The target was a RuvC-like resolvase from an unclassified Caudoviricetes phage, and the starting design was a helical minibinder of 64 residues.

Target sequence: MARSRVVMGADPGETTGLAAFAGGKIAWSAEVPNAIDGIIEFIATDQLPRFDVLVIESFIVEPDFVGRAFASEVLGILYAHAKSIGAEVYLQTRSQKALVKRGTEAERFAWLRSHGYEGSSHVLDAITHCLLRLRREKNLEVVRKHWP

Starting design: QDDFFEEFLKFFSKKAFLAILRLIFRARGEDPDDEETERFIQSRVESWDREELVRYIAEELRRR

The predicted pose of the binder on its target:
Amino acid sequence: MARSRVVMGADPGETTGLAAFAGGKIAWSAEVPNAIDGIIEFIATDQLPRFDVLVIESFIVEPDFVGRAFASEVLGILYAHAKSIGAEVYLQTRSQKALVKRGTEAERFAWLRSHGYEGSSHVLDAITHCLLRLRREKNLEVVRKHWP
Amino acid sequence: QDDFFEEFLKFFSKKAFLAILRLIFRARGEDPDDEETERFIQSRVESWDREELVRYIAEELRRR
């Protein structure tokens, strides 16, 4: 059986949101609490499905970087994991989250739900990254479905 | 994003370094659960200058 290309979106943080897009839908999603302790255990117990692409939210480096330590460490661990399984890795910033023109976060989440996507805010942020990546790759099925 | 990672890596905990090194060794085809490999990784984190460790990790993550 030919395997679908799997795109994993990630919203790293104290609670990390994850969503895997495959076969035209979100085939898997999760929240992983406890920052790096959670993500380390999640990987070590094989709970993270295989993927071909990781799209992970990065953030702007600021002088008070310490306040983002959880997200940066989780990002580093996920990045290393993706490389270890031969996946491509793309970083996307918060400013690149424009699924809807000039939309607020609430409008973006409502838009996602109107397309059948569900989950916590962390999972919805991960799904956002999946869809933005697929749009950037010009995946015709995804583009036609979401931006006719 | 090479330089971007080095800026973040400077602030990583030992636990994060250990986890990342285990993944780097797995990518090489080594078993990170092997006792000798685990001891080697632990000793590198404990004995290396942080700056050297950061450069090593950043370089390994840049490889395809």

The binder's second helix lay against the target's helices, with A19, I20 and L23 covering a surface formed by target I40, G76, I77, A80 and H81. Binder S13 hydrogen-bonded to target E73, K15 formed a salt bridge with target D37, and R26 hydrogen-bonded to target H81 and S84. From the first helix, F8 reached target F59, F65 and S72, while F5 shared target Y79 with L61 of the fourth helix.

All structures and binding effects described here were computed, not measured. Mutations refer to the binder, and each step was compared with the incumbent, the best design up to that point.

## Step 1: I20L/R26K

I20L/R26K produced a large predicted loss. L20 kept target G76 and I77 but lost A80, and K26 did not retain arginine's hydrogen bonds to target H81 and S84. Either altered branching or the missing guanidinium group could have been responsible.

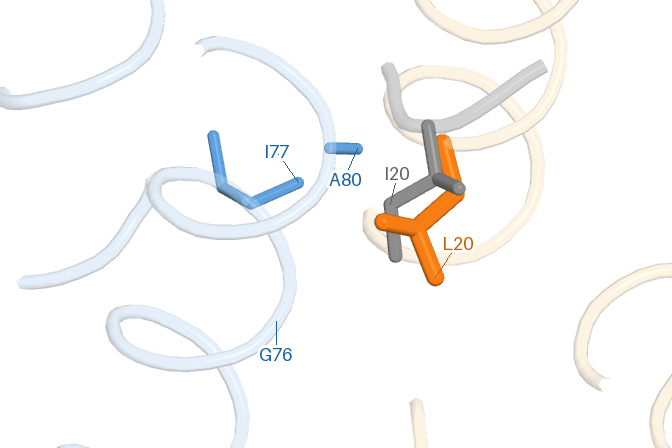
I20L near target G76, I77 and A80, with the old side chain gray, the new one orange and target residues blue. Throughout, dashed lines are the polar contacts of just the one model drawn; the text counts only contacts that most of the models share.

## Step 2: F8Y/K15L/I20K

With F8Y/K15L/I20K, the predicted loss was large, and no reliable binding arrangement emerged. Leucine could not form K15's salt bridge to target D37, and K20 brought a charge to a nonpolar site. Both were plausible causes, although neither was separated from F8Y.

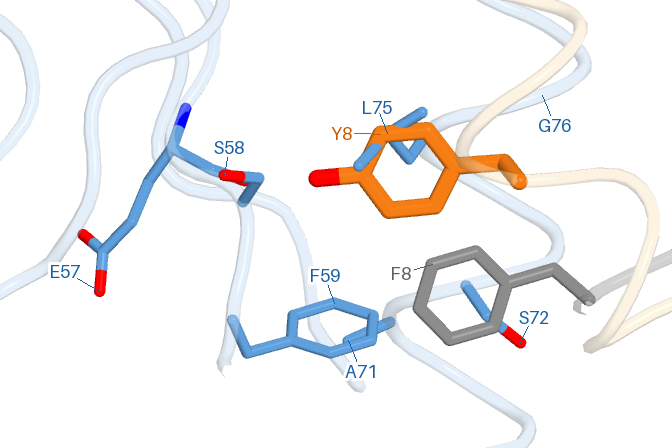
F8Y, overlaid on the earlier pose, near target F59, S72 and L75.

## Step 3: I20L/R26H

I20L/R26H led to a large predicted loss. L20 retained only target I77, H26 made no lasting contact, and binder L23 slipped from target A80 and H81 toward I77. As in step 1, the effects of positions 20 and 26 could not be separated.

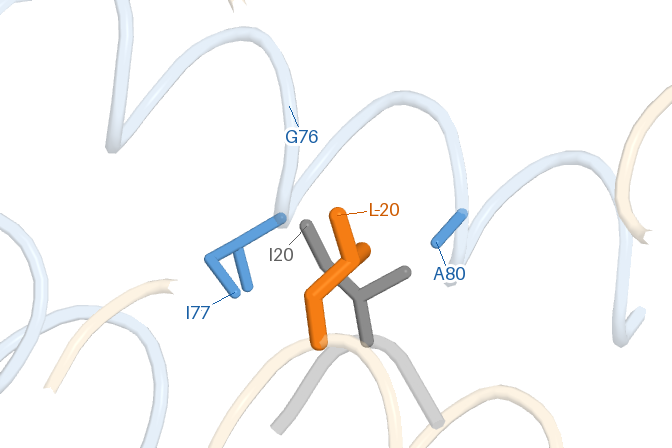
I20L beside target G76, I77 and A80.

## Step 4: D2E/A27G

D2E/A27G gave a predicted gain and became the incumbent. Position 2 had no persistent target contact before or after, and G27 only grazed target S84, against which alanine had packed. A backbone hydrogen bond appeared between binder R63 and target K83, but the mutated residues' own contacts did not explain the gain.

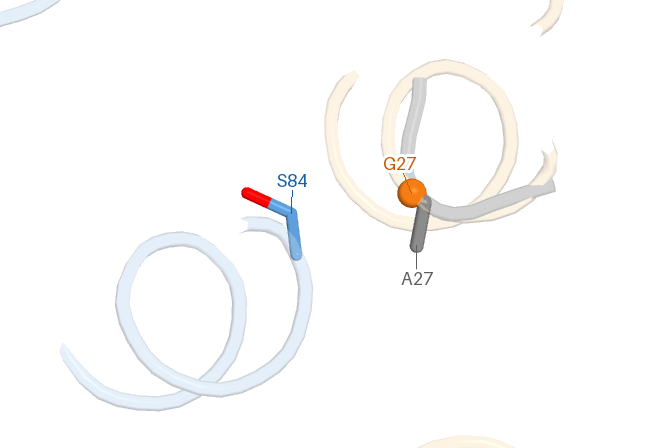
A27G next to target S84.

## Step 5: Q1S/R64L

A predicted gain followed Q1S/R64L, and both mutations were carried forward. In the helix-lined site, L64 packed against target K83, which arginine had only brushed, although binder R63 lost its hydrogen bond. Leucine may have suited the lysine's aliphatic stem while removing charge repulsion. Neither Q1 nor S1 held a steady contact.

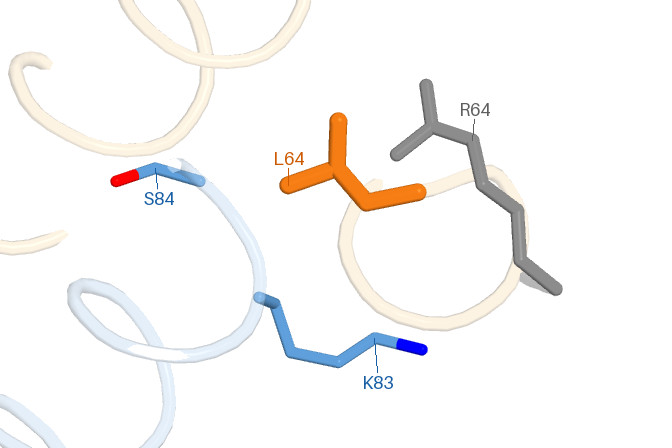
R64L near target K83 and S84, with the old binder overlaid on the new pose.

## Step 6: F8N/G27K

F8N/G27K resulted in a predicted loss. F8 had packed on target F59, V61 and S72; N8 kept V61 and hydrogen-bonded to S72 and the backbone of F59 and V61. K27 packed on target S84. These added contacts did not explain the loss, though burying polar groups may have carried a cost.

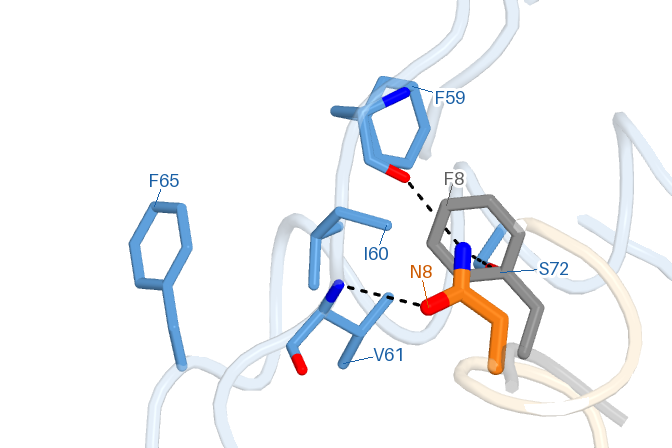
F8N among target F59, V61 and S72.

## Step 7: E7Q/F11L

E7Q/F11L left predicted binding essentially unchanged, and the incumbent stayed. Both original first-helix residues had only skimmed target V61, and their replacements made no stable contact, so there was probably little to lose.

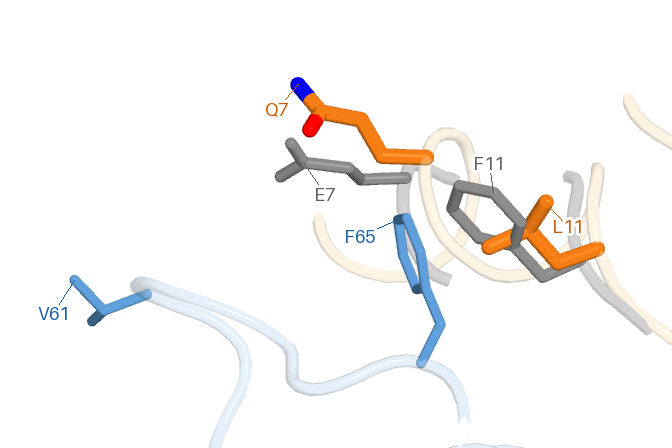
F11L and E7Q near target V61 and F65.

## Step 8: F12N/A16N

For F12N/A16N, the result was a predicted loss. Loop residue F12 had covered target S72, E73 and G76, whereas N12 reached only E73. N16 added a hydrogen bond to the target E73 backbone and packing on I77, which apparently did not offset the reduced nonpolar cover.

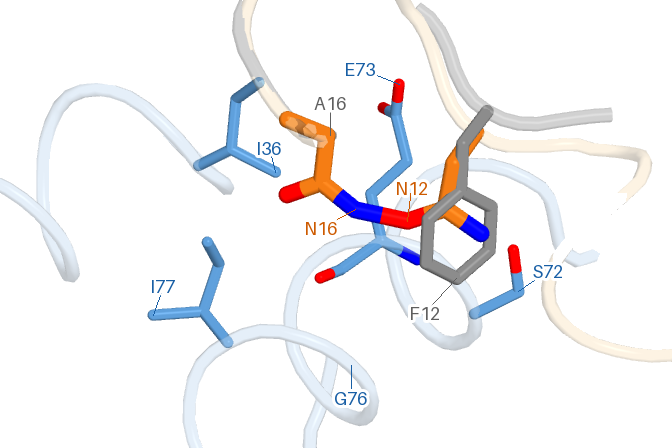
A16N and F12N near target S72, E73, G76 and I77.

## Step 9: F11N/A19S

F11N/A19S made no appreciable predicted difference and was not retained. N11 gave up a marginal contact with target V61, while S19 packed on target I40 and I77 as alanine had, consistent with their similar size.

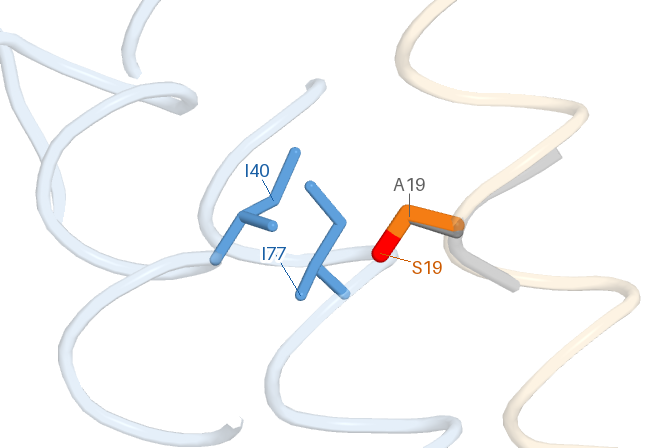
A19S beside target I40 and I77.

## Step 10: E7L/L23F

E7L/L23F incurred a predicted loss. F23 kept target A80 and H81 but exchanged I77 for I43, suggesting that the ring fitted this helical surface less well than leucine. L7 lost only a faint contact with target V61.

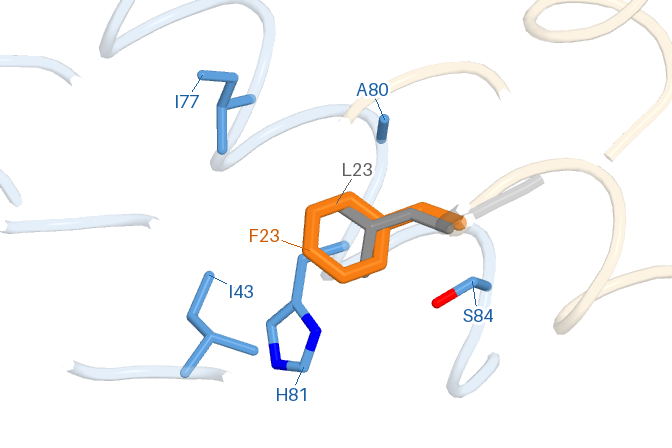
L23F among target I43, I77, A80 and H81.

## Step 11: F8V/A19G

Predicted binding stayed about level with F8V/A19G, so the incumbent remained. V8 lost target F59 and only grazed V61 and S72, while G19 lost target I40 and scarcely reached I77. The original packing at these positions appeared dispensable.

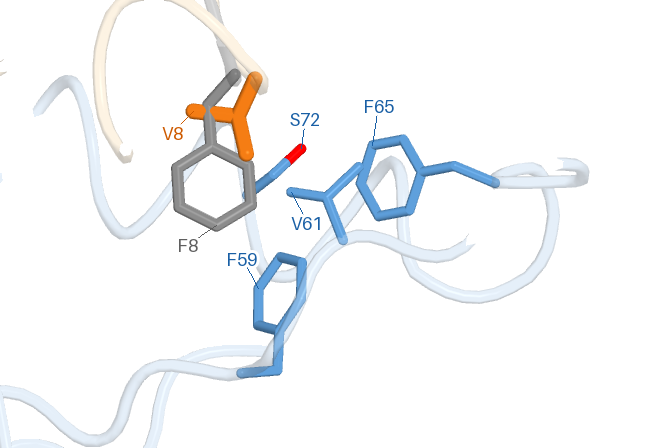
F8V near target F59, V61 and S72.

## Step 12: F8A/A19F/A58M

F8A/A19F/A58M yielded a predicted gain and replaced the incumbent. F19 extended alanine's packing on target I40 and I77 to I43, plausibly filling spare hydrophobic space. A8 barely reached target S72, while binder F4 left target L91 for S58, F59 and V61, perhaps using room vacated by F8. Binder position 58 made no steady contact either way. No single mutation could be credited.

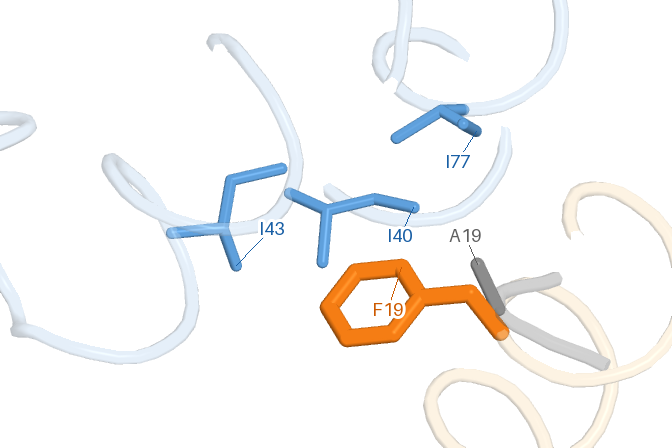
A19F against target I40, I43 and I77.

## Step 13: F5L/F12I

With F5L/F12I came a predicted gain, and the pair was kept. L5 retained target Y79 but lost L75 and G76; I12 retained target S72 and E73 but lost G76. Meanwhile, binder F4, F11 and L23 picked up target L91, P63 and I77, respectively. The smaller hydrophobic side chains may have let their neighbours settle more closely.

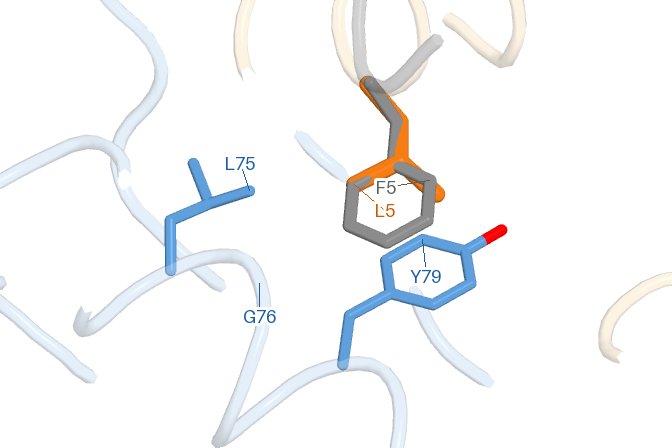
F5L near target L75, G76 and Y79.

## Step 14: S1T/L64A

The terminal mutations S1T/L64A brought a predicted loss. T1 brushed target L91 just as serine had, and A64 still packed on target K83. Alanine may have covered less of the lysine, but the contacts offered no clear explanation.

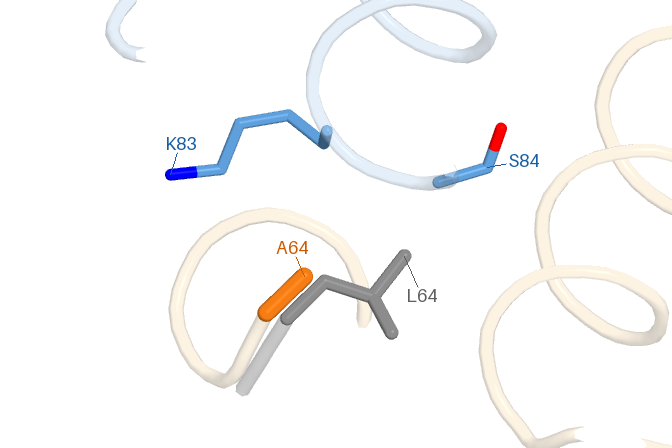
L64A beside target K83 and S84.

## Step 15: E7Q/I20A

E7Q/I20A caused a large predicted loss. Q7 preserved packing on target V61, but A20 lost target G76 and only grazed I77 and A80. Binder L23 also lost target I77. Because E7Q had been tolerated in step 7, the missing bulk at position 20 was the likelier cause.

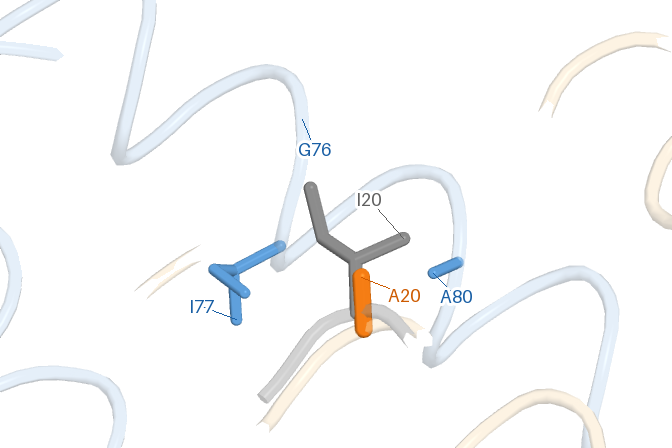
I20A facing target G76, I77 and A80.

## Step 16: S13A/F19Y

The outcome of S13A/F19Y was a predicted loss. A13 kept the backbone hydrogen bond to target E73 but lacked serine's side-chain bond. Y19 matched phenylalanine's contacts with target I40, I43 and I77, yet brought a hydroxyl to that nonpolar patch. Either change could have contributed.

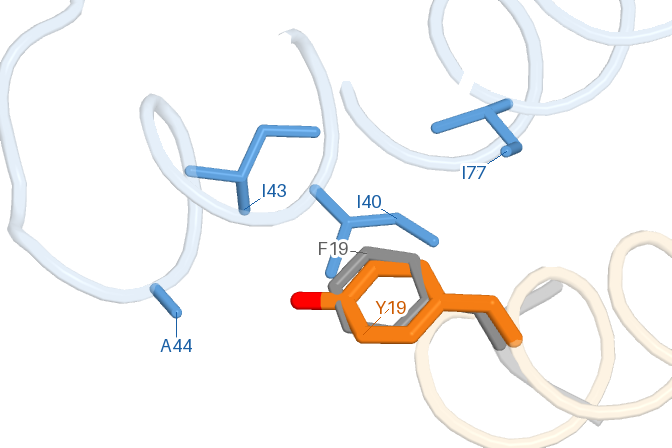
F19Y near target I40, I43, A44 and I77.

## Step 17: E7Y/L61A

E7Y/L61A registered a predicted loss. Y7 maintained packing on target V61, whereas binder A61 kept target Y79 but lost A80 and K83. The shorter side chain probably weakened the fourth helix's hold. Binder F4 also lost target L91.

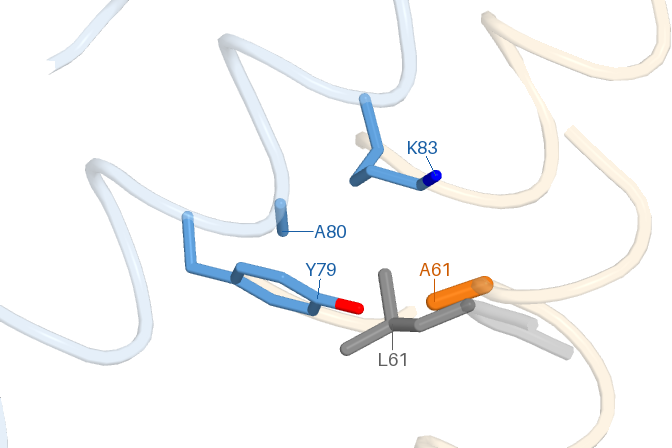
L61A near target Y79, A80 and K83.

## Step 18: L5A/L61R

L5A/L61R showed a large predicted loss, with no dependable model of the complex. Both leucines had packed on target Y79. Shortening one and placing a positive charge at the other, near target K83, may have disrupted that shared contact.

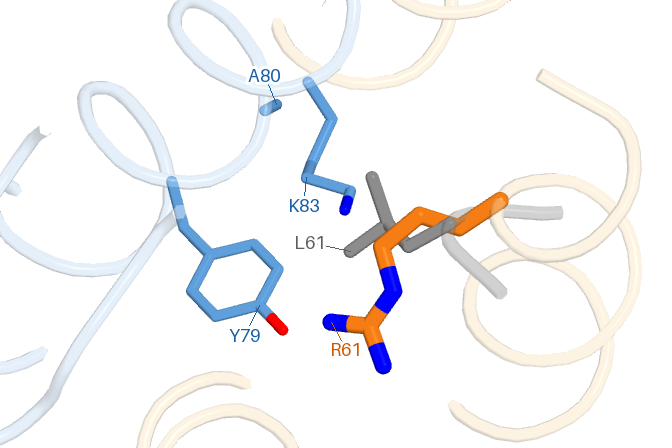
L61R beside target Y79, A80 and K83.

## Step 19: F19L/L23Y

F19L/L23Y gave a predicted loss. L19 lost target I43, which Y23 added to leucine's contacts with I77, A80 and H81. Binder F4 also shifted from target V61, L75 and L91 to T93. Together with step 10, this suggested that position 23 accommodated aromatic rings poorly, although F19L may also have contributed.

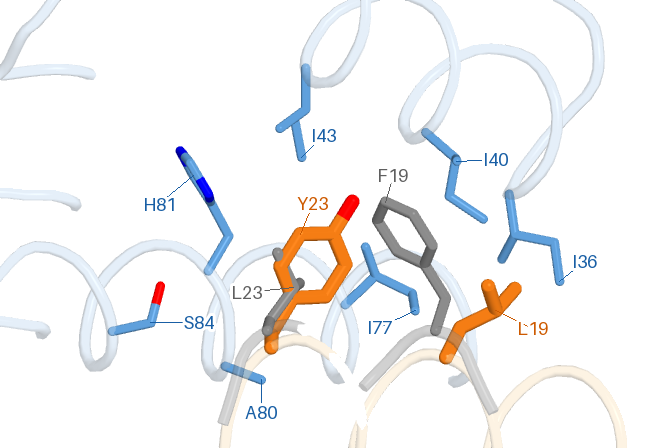
L23Y and F19L near target I40, I43, I77, A80 and H81.

## The final design and the target's preferences

The best design came from step 13 and carried Q1S/D2E/F5L/F8A/F12I/A19F/A27G/A58M/R64L. It represented a large predicted gain over the start, with a confidently modelled interface.

Final design: SEDFLEEALKFISKKAFLFILRLIFRGRGEDPDDEETERFIQSRVESWDREELVRYIMEELRRL

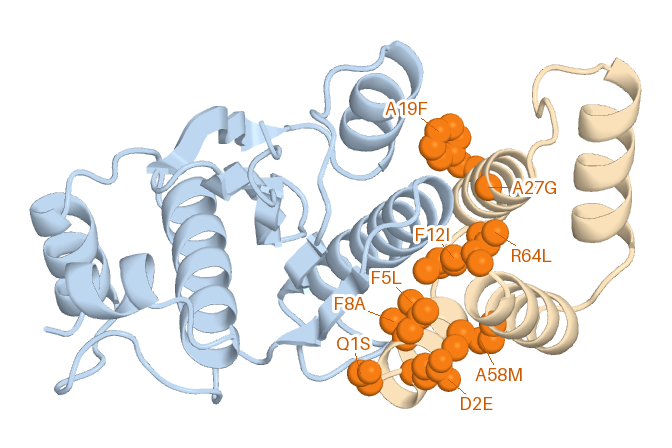
The final complex, with the target pale blue, the binder pale orange and side chains that differ from the start as orange spheres.

The predictions favored a hydrophobic second helix, with binder I20 over target G76, I77 and A80, L23 against target I77, A80 and H81, and F19 on target I40, I43 and I77. Binder L5 and L61 shared target Y79, L64 met target K83, and I12 covered target S72 and E73. A small residue at position 8 accompanied F4 packing on the target loop around F59. The favored polar contacts joined binder S13, K15 and R26 to target E73, D37 and H81/S84, respectively. Positions 7 and 11 appeared more tolerant.

Because mutations were always combined, individual preferences remained inferences. The predictions argued against replacing I20, putting aromatics at position 23, shortening or charging position 61, and trading nonpolar packing for asparagine hydrogen bonds. Overall, they favored well-sized hydrophobic side chains with the surrounding polar contacts intact.